How can a small protein grip a helical surface where hydrophobic side chains lie among charged and polar ones? It has to cover the greasy parts without stranding a charge or burying an unpaired polar group. That is the problem posed by this site on PTS lactose/cellobiose transporter subunit IIA. All structures and outcomes here come from computation, and none has been measured.

Target sequence: MAGQLGDKPLTEQEVTELCYQIISSVGTAKSLYIDSISKAQNYHFDEAQQLVKEGDEAFIKGRNAHLQLLAHNAKGQNIPINLLLIHAEDQLSDTETVRTLADKFIDVYRRLHQMEV

Starting binder sequence: MTDFDDDDDEDERDAADDRDLFDDDDEDDPELDAALRELMSAFKELAKQAGNLSPDMKPLFPEAIKLFGRLVEIRKRRRRRS

Predicted complex (target, then binder):
């Protein structure tokens, strides 16, 4: 018997806990990405990059929780679609967008800083 | 054409802010121009989804306003120095 964690169906409570983990982790990442823009606006680029790095660490936790849901769904587990799951996936997508925009804001501020000298 | 007839208020009415952002910067830093175009494009896509924007994404608009104000000030200083 080769019982692995991914082979057993998730309970309803485990699905709910994964959804909350996604929402909490990507919400943390989102805040850190927005803070990084503020640091870059003041040309504190080392601090901005550290905030992005911390945001990426938080985002990875949310993405890993989401991957667990995807893995069980791909194996045929009936994971019910509900408002909490939809919200969690929306938050994941929103956070990816915020990360992309934070990178672009920081890049623009780096160029502006170089021109002001 | 005289300096005082056509230059006063009509150029401000033409206020093509996107074009003003790019015209002078091409000489100094093509990478800045590319980064600005990418940011503007991403932000315009978000603006098209305004009815679907998450409340958590709302802080991005003040950051964009701050950036564009900074760009205008930098352009004014560079024109005065040349």
């Amino acid at each position: 018997m080769a019982g692995q964690l991914g082979d057993k169906p998730l309970t309803e409570q485990e699905v709910t806990e994964l959804c909350y983990q996604i929402i909490s982790s990507v919400g943390t990442a989102k805040s850190l990405y927005i803070d990084s823009i503020s640091k870059a606006q003041n040309y504190h680029f080392d601090e901005a990059q550290q905030l992005v790095k911390e945001g990426d660490e938080a985002f990875i936790k949310g993405r890993n929780a989401h991957l667990q849901l995807l893995a069980h769904n791909a194996k045929g587990q009936n994971i019910p679609i509900n408002l909490l799951l939809i919200h969690a996936e929306d938050q994941l997508s929103d956070t990816e967008t915020v990360r992309t925009l934070a990178d672009k804001f920081i890049d623009v501020y780096r160029r502006l800083h170089q021109m002001e000298v | 054409m005289t300096d005082f007839d056509d230059d006063d208020d009509e150029d401000e009415r033409d206020a093509a802010d996107d074009r003003d952002l790019f015209d002078d910067d091409d000489e100094d830093d093509p990478e800045l121009d590319a980064a600005l175009r990418e940011l503007m494009s991403a932000f315009k896509e978000l603006a098209k989804q305004a009815g679907n924007l998450s409340p958590d994404m709302k802080p991005l608009f003040p950051e964009a306003i701050k950036l564009f104000g900074r760009l205008v000030e930098i352009r004014k200083r560079r024109r005065r120095r040349s």

The 82-residue minibinder faces the target mainly with its second and third helices. Each round modifies the current lead, initially this starting design, and is judged against it.

Binder D29, in a loop, grazes target R111, while binder R70 in helix 3 hydrogen-bonds to target Y43 and the backbone of Q41. Do D29F and R70W together weaken or strengthen binding?

They weaken predicted binding and are dropped. No reliable bound arrangement emerges. Losing the arginine's hydrogen bonds may matter at this stage, but the two substitutions cannot be judged separately.

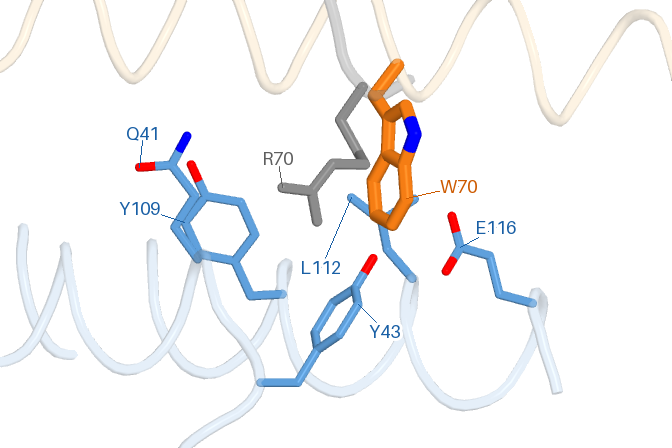
R70W is shown with the old side chain in gray, the new one in orange, and target residues including Q41, Y43 and E116 in blue. Throughout, dashed lines are the polar contacts of just the one model drawn; the text follows the consensus of the predictions, so the two can differ.

Binder I74, late in helix 3, rests against target L112 and E116. Does I74A undermine what the current lead does well?

Yes, it undermines modelled binding, so isoleucine stays. The variant's placement is uncertain, but alanine is plausibly too short to cover this end of the site.

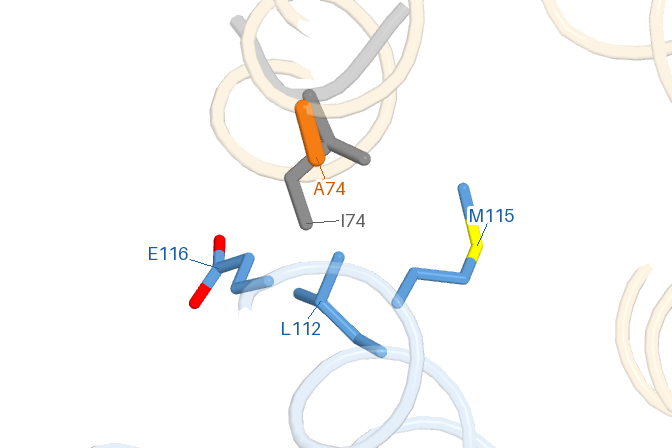
I74A is shown near target L112, M115 and E116.

Binder E31 in helix 2 lies against target R111 and forms a salt bridge with it. Would E31T count as an affinity-maturing change?

No, it erodes predicted affinity and is discarded. Threonine is short and neutral, so a lost charge pair is the likely cause, though there is no dependable structure to confirm it.

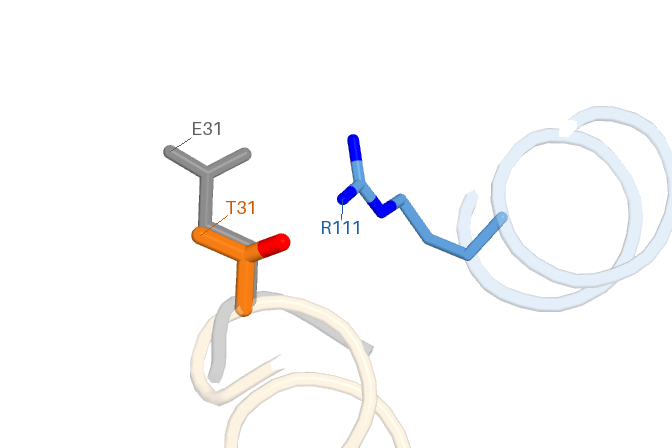
E31T is shown beside target R111.

Binder L36 in helix 2 touches target V108, and binder L67 in helix 3 touches target F105, V108 and Y109. Will the target be bound less tightly after L36M and L67A?

No, it is predicted to be bound more tightly, and both substitutions enter the lead. M36 still meets target V108, while A67 keeps only Y109. Binder L60 now reaches target I37 and F105, and binder E63 hydrogen-bonds to target Q41, although some packing elsewhere is lost. The smaller alanine may let helix 3 settle differently, but neither substitution can take sole credit.

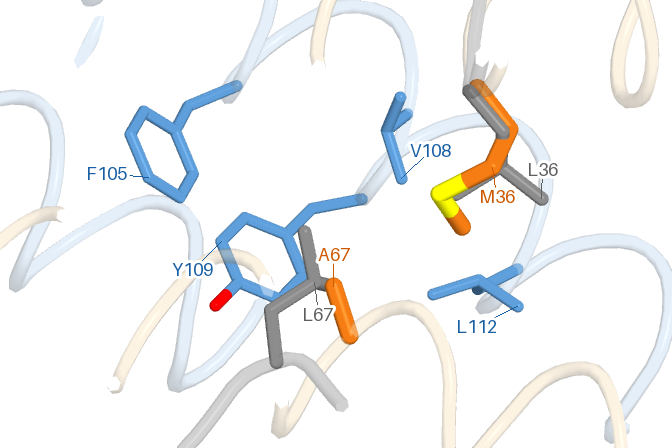
L67A and L36M are shown with target F105, V108, Y109 and L112.

In this lead, binder R70 leans on target L112 and forms a salt bridge with E116. What does R70A do to binding?

It impairs computed binding and is not kept. The complex cannot be modelled with confidence. This particular lead may depend on the arginine's reach and charge, which alanine lacks.

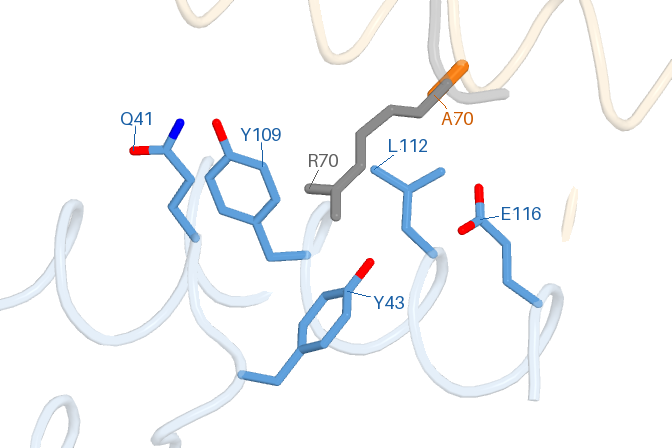
R70A is shown with target Y43, L112, E116 and their neighbors.

Binder D56, at the start of helix 3, touches target K30 and I34, pairing with the charge of K30 while sitting near the like charge of target D94. What impact does D56E have on binding strength?

Predicted strength decreases, and aspartate stays. No trustworthy placement is available, but since the charge is unchanged, the extra length may fit poorly here.

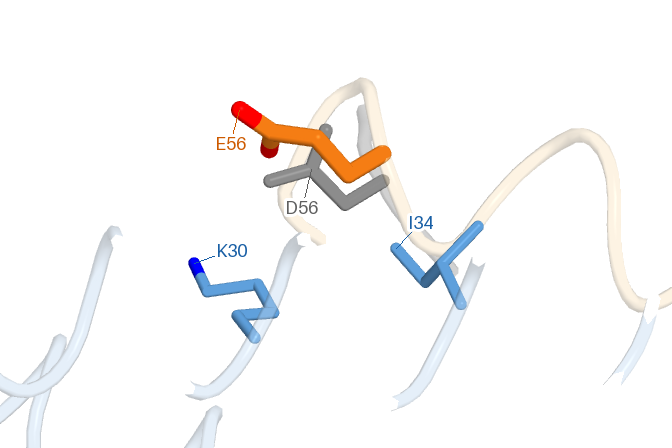
D56E is shown beside target K30 and I34.

Binder E38 in helix 2 lies against target K104 in a salt bridge. Does E38I weaken or strengthen binding?

It strengthens modelled binding and joins the lead. I38 contacts target K104, D107, V108 and R111. Binder S41 gains a hydrogen bond to target K104, and binder A35 meets target R111, which gives up its bridge to binder E31. The branched hydrocarbon probably suits the valine and the carbon stems of the charged residues around it, enough to outweigh the lost charge pairs.

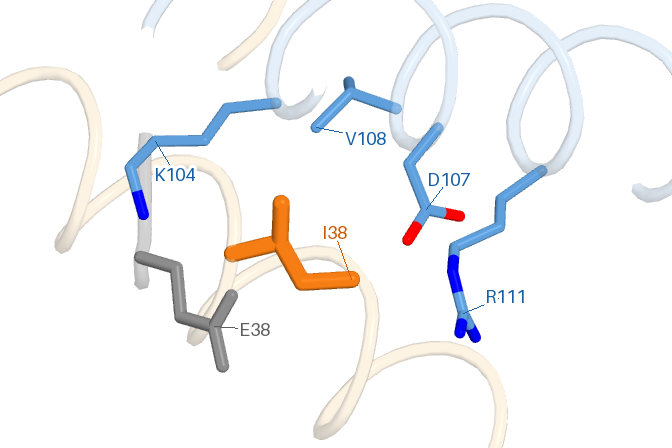
E38I is shown among target K104, D107, V108 and R111.

Binder E63 in helix 3 hydrogen-bonds to target Q41 and Y109. Does E63W undermine what the current lead does well?

No, the prediction is that it builds on it, and W63 is carried forward. The tryptophan spreads over target I34, I37, S38 and Q41, and binder I74 picks up target M115. Covering this helical surface with a broad ring is apparently worth more than the glutamate's hydrogen bonds.

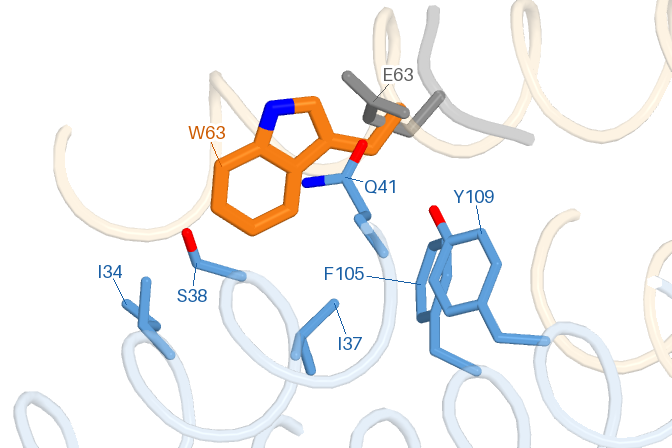
E63W is shown with target residues including I34, I37, S38 and Q41.

Binder Q49 in helix 2 touches target T97. Binder R70 now hydrogen-bonds to target Y43 as well as resting on L112 and pairing with E116. Would Q49N with R70A mature affinity?

No, computed affinity stays about flat, and the lead is unchanged. N49 hardly reaches target T97, A70 retains only L112, and binder A67 gains contact with target Y109. R70A was costly earlier, so perhaps the interface with binder I38 and W63 relies less on the arginine, though Q49N could also contribute.

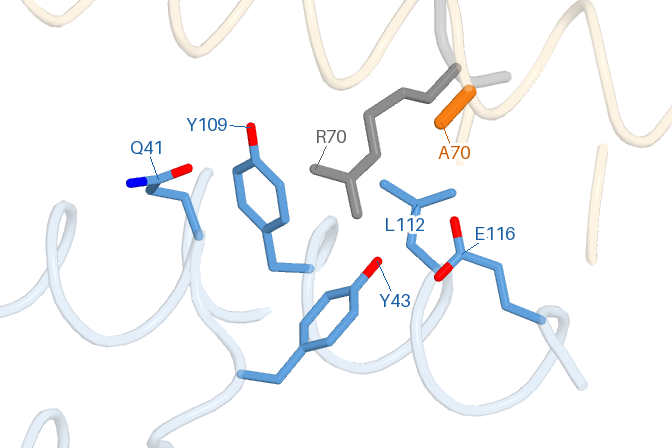
R70A is shown near target Q41, Y43, Y109, L112 and E116.

Binder S41 in helix 2 touches target K104 and hydrogen-bonds to it. Will the target be held less tightly after S41E?

No, it is expected to be held about equally tightly, so serine remains. E41 keeps the packing and forms a salt bridge with target K104, seemingly exchanging one polar interaction for another of similar worth.

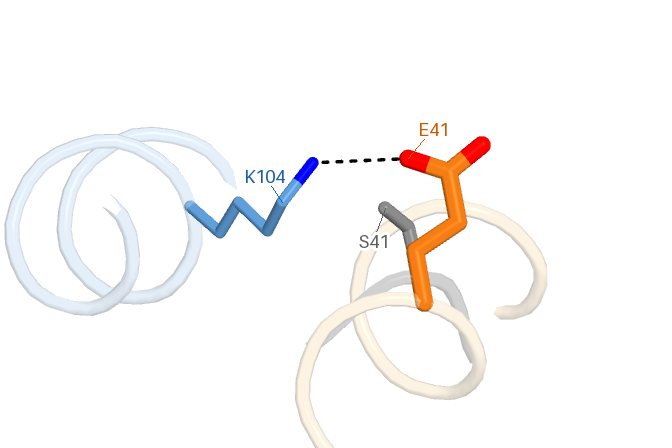
S41E is shown beside target K104.

Binder A64 in helix 3 sits against target F105, and binder R70 engages target Y43, L112 and E116. What do A64P and R70T do to binding?

They severely impair predicted binding and are rejected. P64 still touches target F105, and T70 keeps only L112. Among other shifts, binder L60 leaves target F105 and binder W63 leaves target Q41. Proline lacks the backbone hydrogen that a helix needs, and this lead tolerated losing the arginine, so distortion of helix 3 is the likelier, though unproven, explanation.

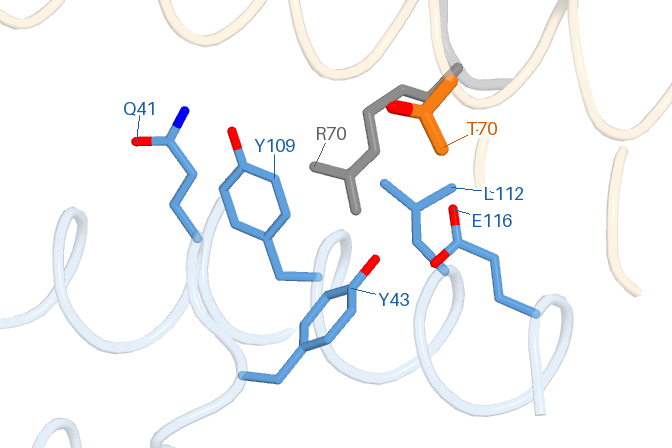
R70T is shown with target residues including Y43, L112 and E116.

In helix 2, binder I38 lies against target K104, V108 and R111, and binder A42 also meets K104. How do I38W and A42M affect binding strength?

Modelled strength falls sharply, and neither is kept. W38 touches only target D107, while M42 reaches K104 and F105. Binder S41 and E45 lose their packing against target K104 and T97, respectively. The added bulk on neighboring turns may push the helix out of place, with either or both to blame.

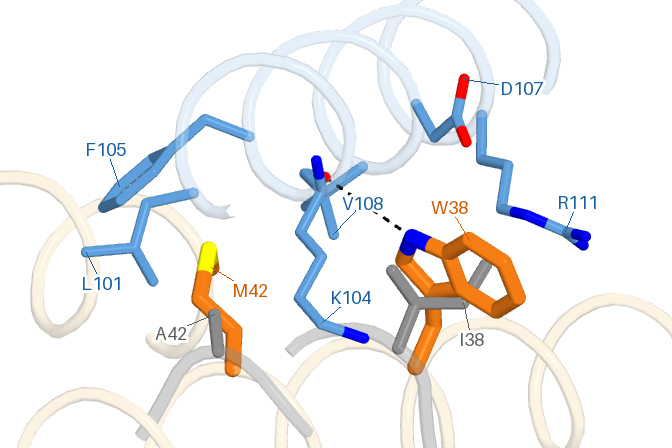
I38W and A42M are shown with target residues including K104, F105, D107 and V108.

Binder D56 forms a salt bridge with target K30, and binder W63 covers target I34, I37, S38 and Q41. Do D56P and W63V undermine the current lead?

Yes, they undermine its computed binding and are set aside. P56 touches target K30 and I34 but carries no charge. V63 contacts target Q41, F105 and Y109, with a backbone hydrogen bond to Y109. These new contacts probably fail to repay the lost bridge, the lost ring, or both.

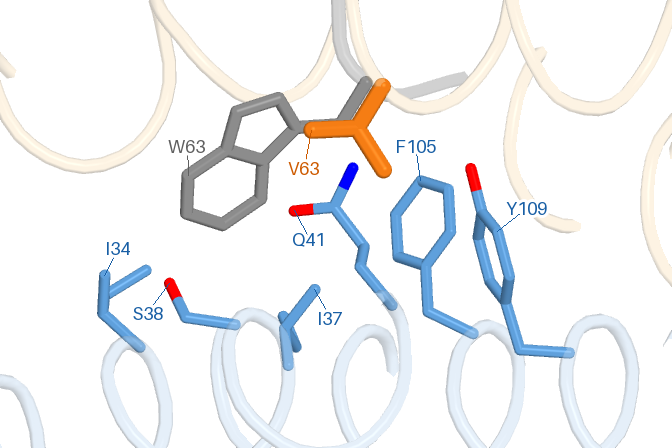
W63V is shown with target I34, I37, S38, Q41, F105 and Y109.

Binder I74 now rests on target M115 and E116. Would I74E be an affinity-maturing change?

No, predicted affinity erodes, and the lead stands. E74 still touches target M115 but brings a negative charge close to E116. Repulsion probably adds to the loss of hydrophobic cover that alanine also suggested here.

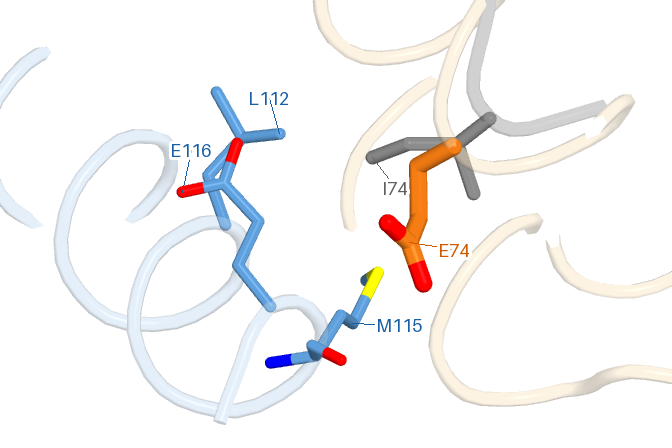
I74E is shown near target L112, M115 and E116.

Binder L46 in helix 2 contacts target L101, while binder W63 lies across target I34, I37, S38 and Q41. Will the target be bound less tightly after L46T and W63Y?

Yes, less tightly by prediction, so both are dropped. T46 only brushes target L101 and F105. Y63 keeps target I37, S38 and Q41 and adds F105 and a backbone hydrogen bond to Y109, but misses I34. Binder L60 shifts from target F105 to I34. Either of these smaller, more polar side chains could account for the decline.

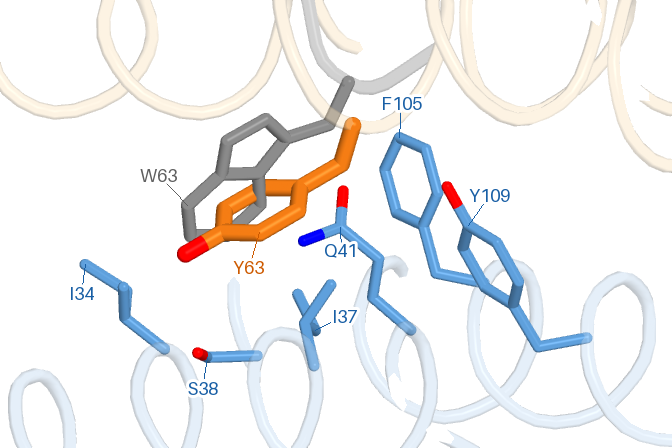
W63Y is shown with target residues including I34, I37, Q41 and F105.

Binder Q49 rests against target T97. What does Q49N do on its own?

It leaves modelled binding essentially unchanged and is not adopted in this round. N49 still touches target T97, suggesting that the length of this amide side chain matters little.

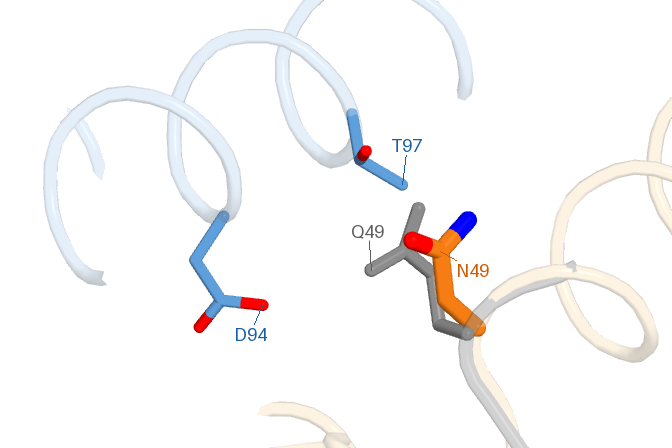
Q49N is shown beside target D94 and T97.

Binder R70 engages target Y43, L112 and E116, and binder I74, a turn along, meets target M115 and E116. What impact do R70F and I74F have on binding strength?

Computed strength drops steeply, and the pair is discarded. F70 touches target L112 without the hydrogen bond or salt bridge, and F74 keeps M115 and E116. Binder E31 and R78 both lose target M115. Since this lead tolerated alanine at position 70, awkward bulk from one or both rings seems a likelier cause than lost polar contacts alone.

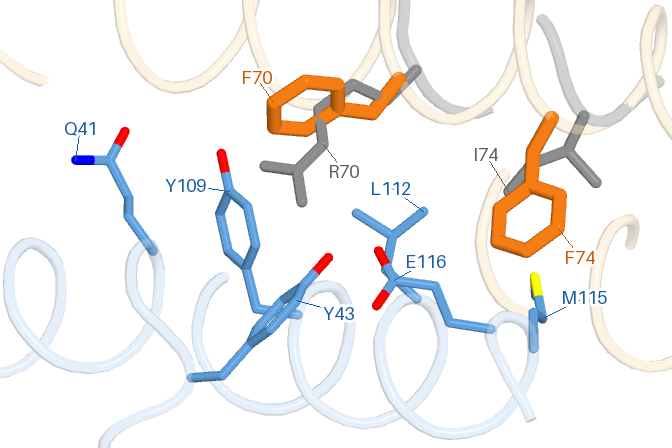
R70F and I74F are shown with target residues including Y43, L112, M115 and E116.

Binder Q49 touches target T97, whereas binder K66 in helix 3 has no consistent partner on the target. Do Q49N and K66E together weaken or strengthen binding?

They strengthen predicted binding, and both are kept. N49 just grazes target T97, and E66 makes no lasting contact. Because Q49N alone was neutral, K66E appears responsible, by itself or in combination. The contacts do not explain the gain, although longer-range electrostatics might.

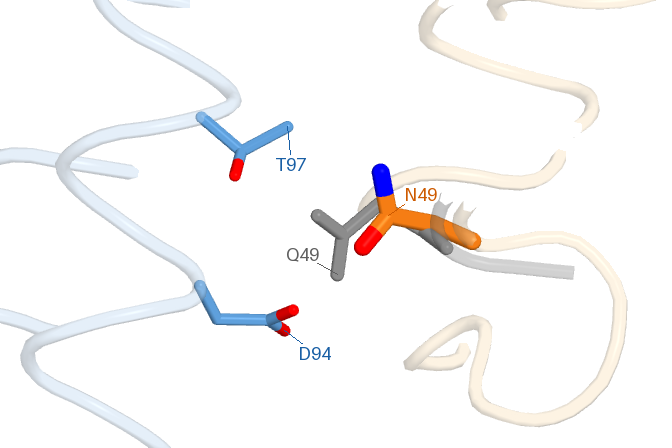
Q49N is shown with target D94 and T97 nearby.

This last lead is the best design overall, carrying L36M, E38I, Q49N, E63W, K66E and L67A. It is predicted to bind far better than the start, and its interface is modelled with confidence.

Final binder sequence: MTDFDDDDDEDERDAADDRDLFDDDDEDDPELDAAMRILMSAFKELAKNAGNLSPDMKPLFPWAIEAFGRLVEIRKRRRRRS

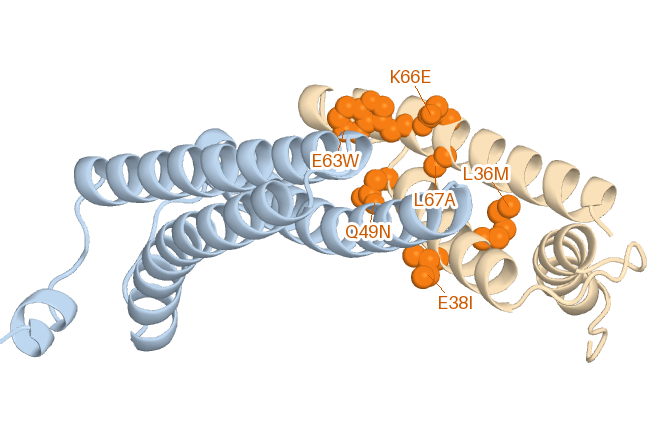
The whole final complex is shown with the target in pale blue, the binder in pale orange, and side chains that differ from the start as orange spheres.

What, then, does this target want from a binder? The predictions favor well-fitted hydrophobic cover, even beside charged residues. The clearest cases are isoleucine at binder position 38, against target K104, D107, V108 and R111, and tryptophan at binder position 63, across target I34, I37, S38 and Q41. Binder L46, M57, L60 and A64 cover the strip formed by target V98, L101 and F105, while binder L71 and I74 cover target L112 and M115. Binder M36 and A67 are favored as a pair.

Among the binder's polar positions, the predictions favor a short aspartate at 56 facing target K30, and glutamate at 66, tested alongside N49. Arginine at 70 suits target Y43 and E116, though it seems less necessary once packing elsewhere improves. Position 41 accepts serine or glutamate, and 49 either amide. The predictions argue against alanine or an acid at 74 and, on the evidence of paired substitutions only, against proline at 64, smaller replacements for W63, and added bulk at 38 and 42 or aromatic rings at 70 and 74.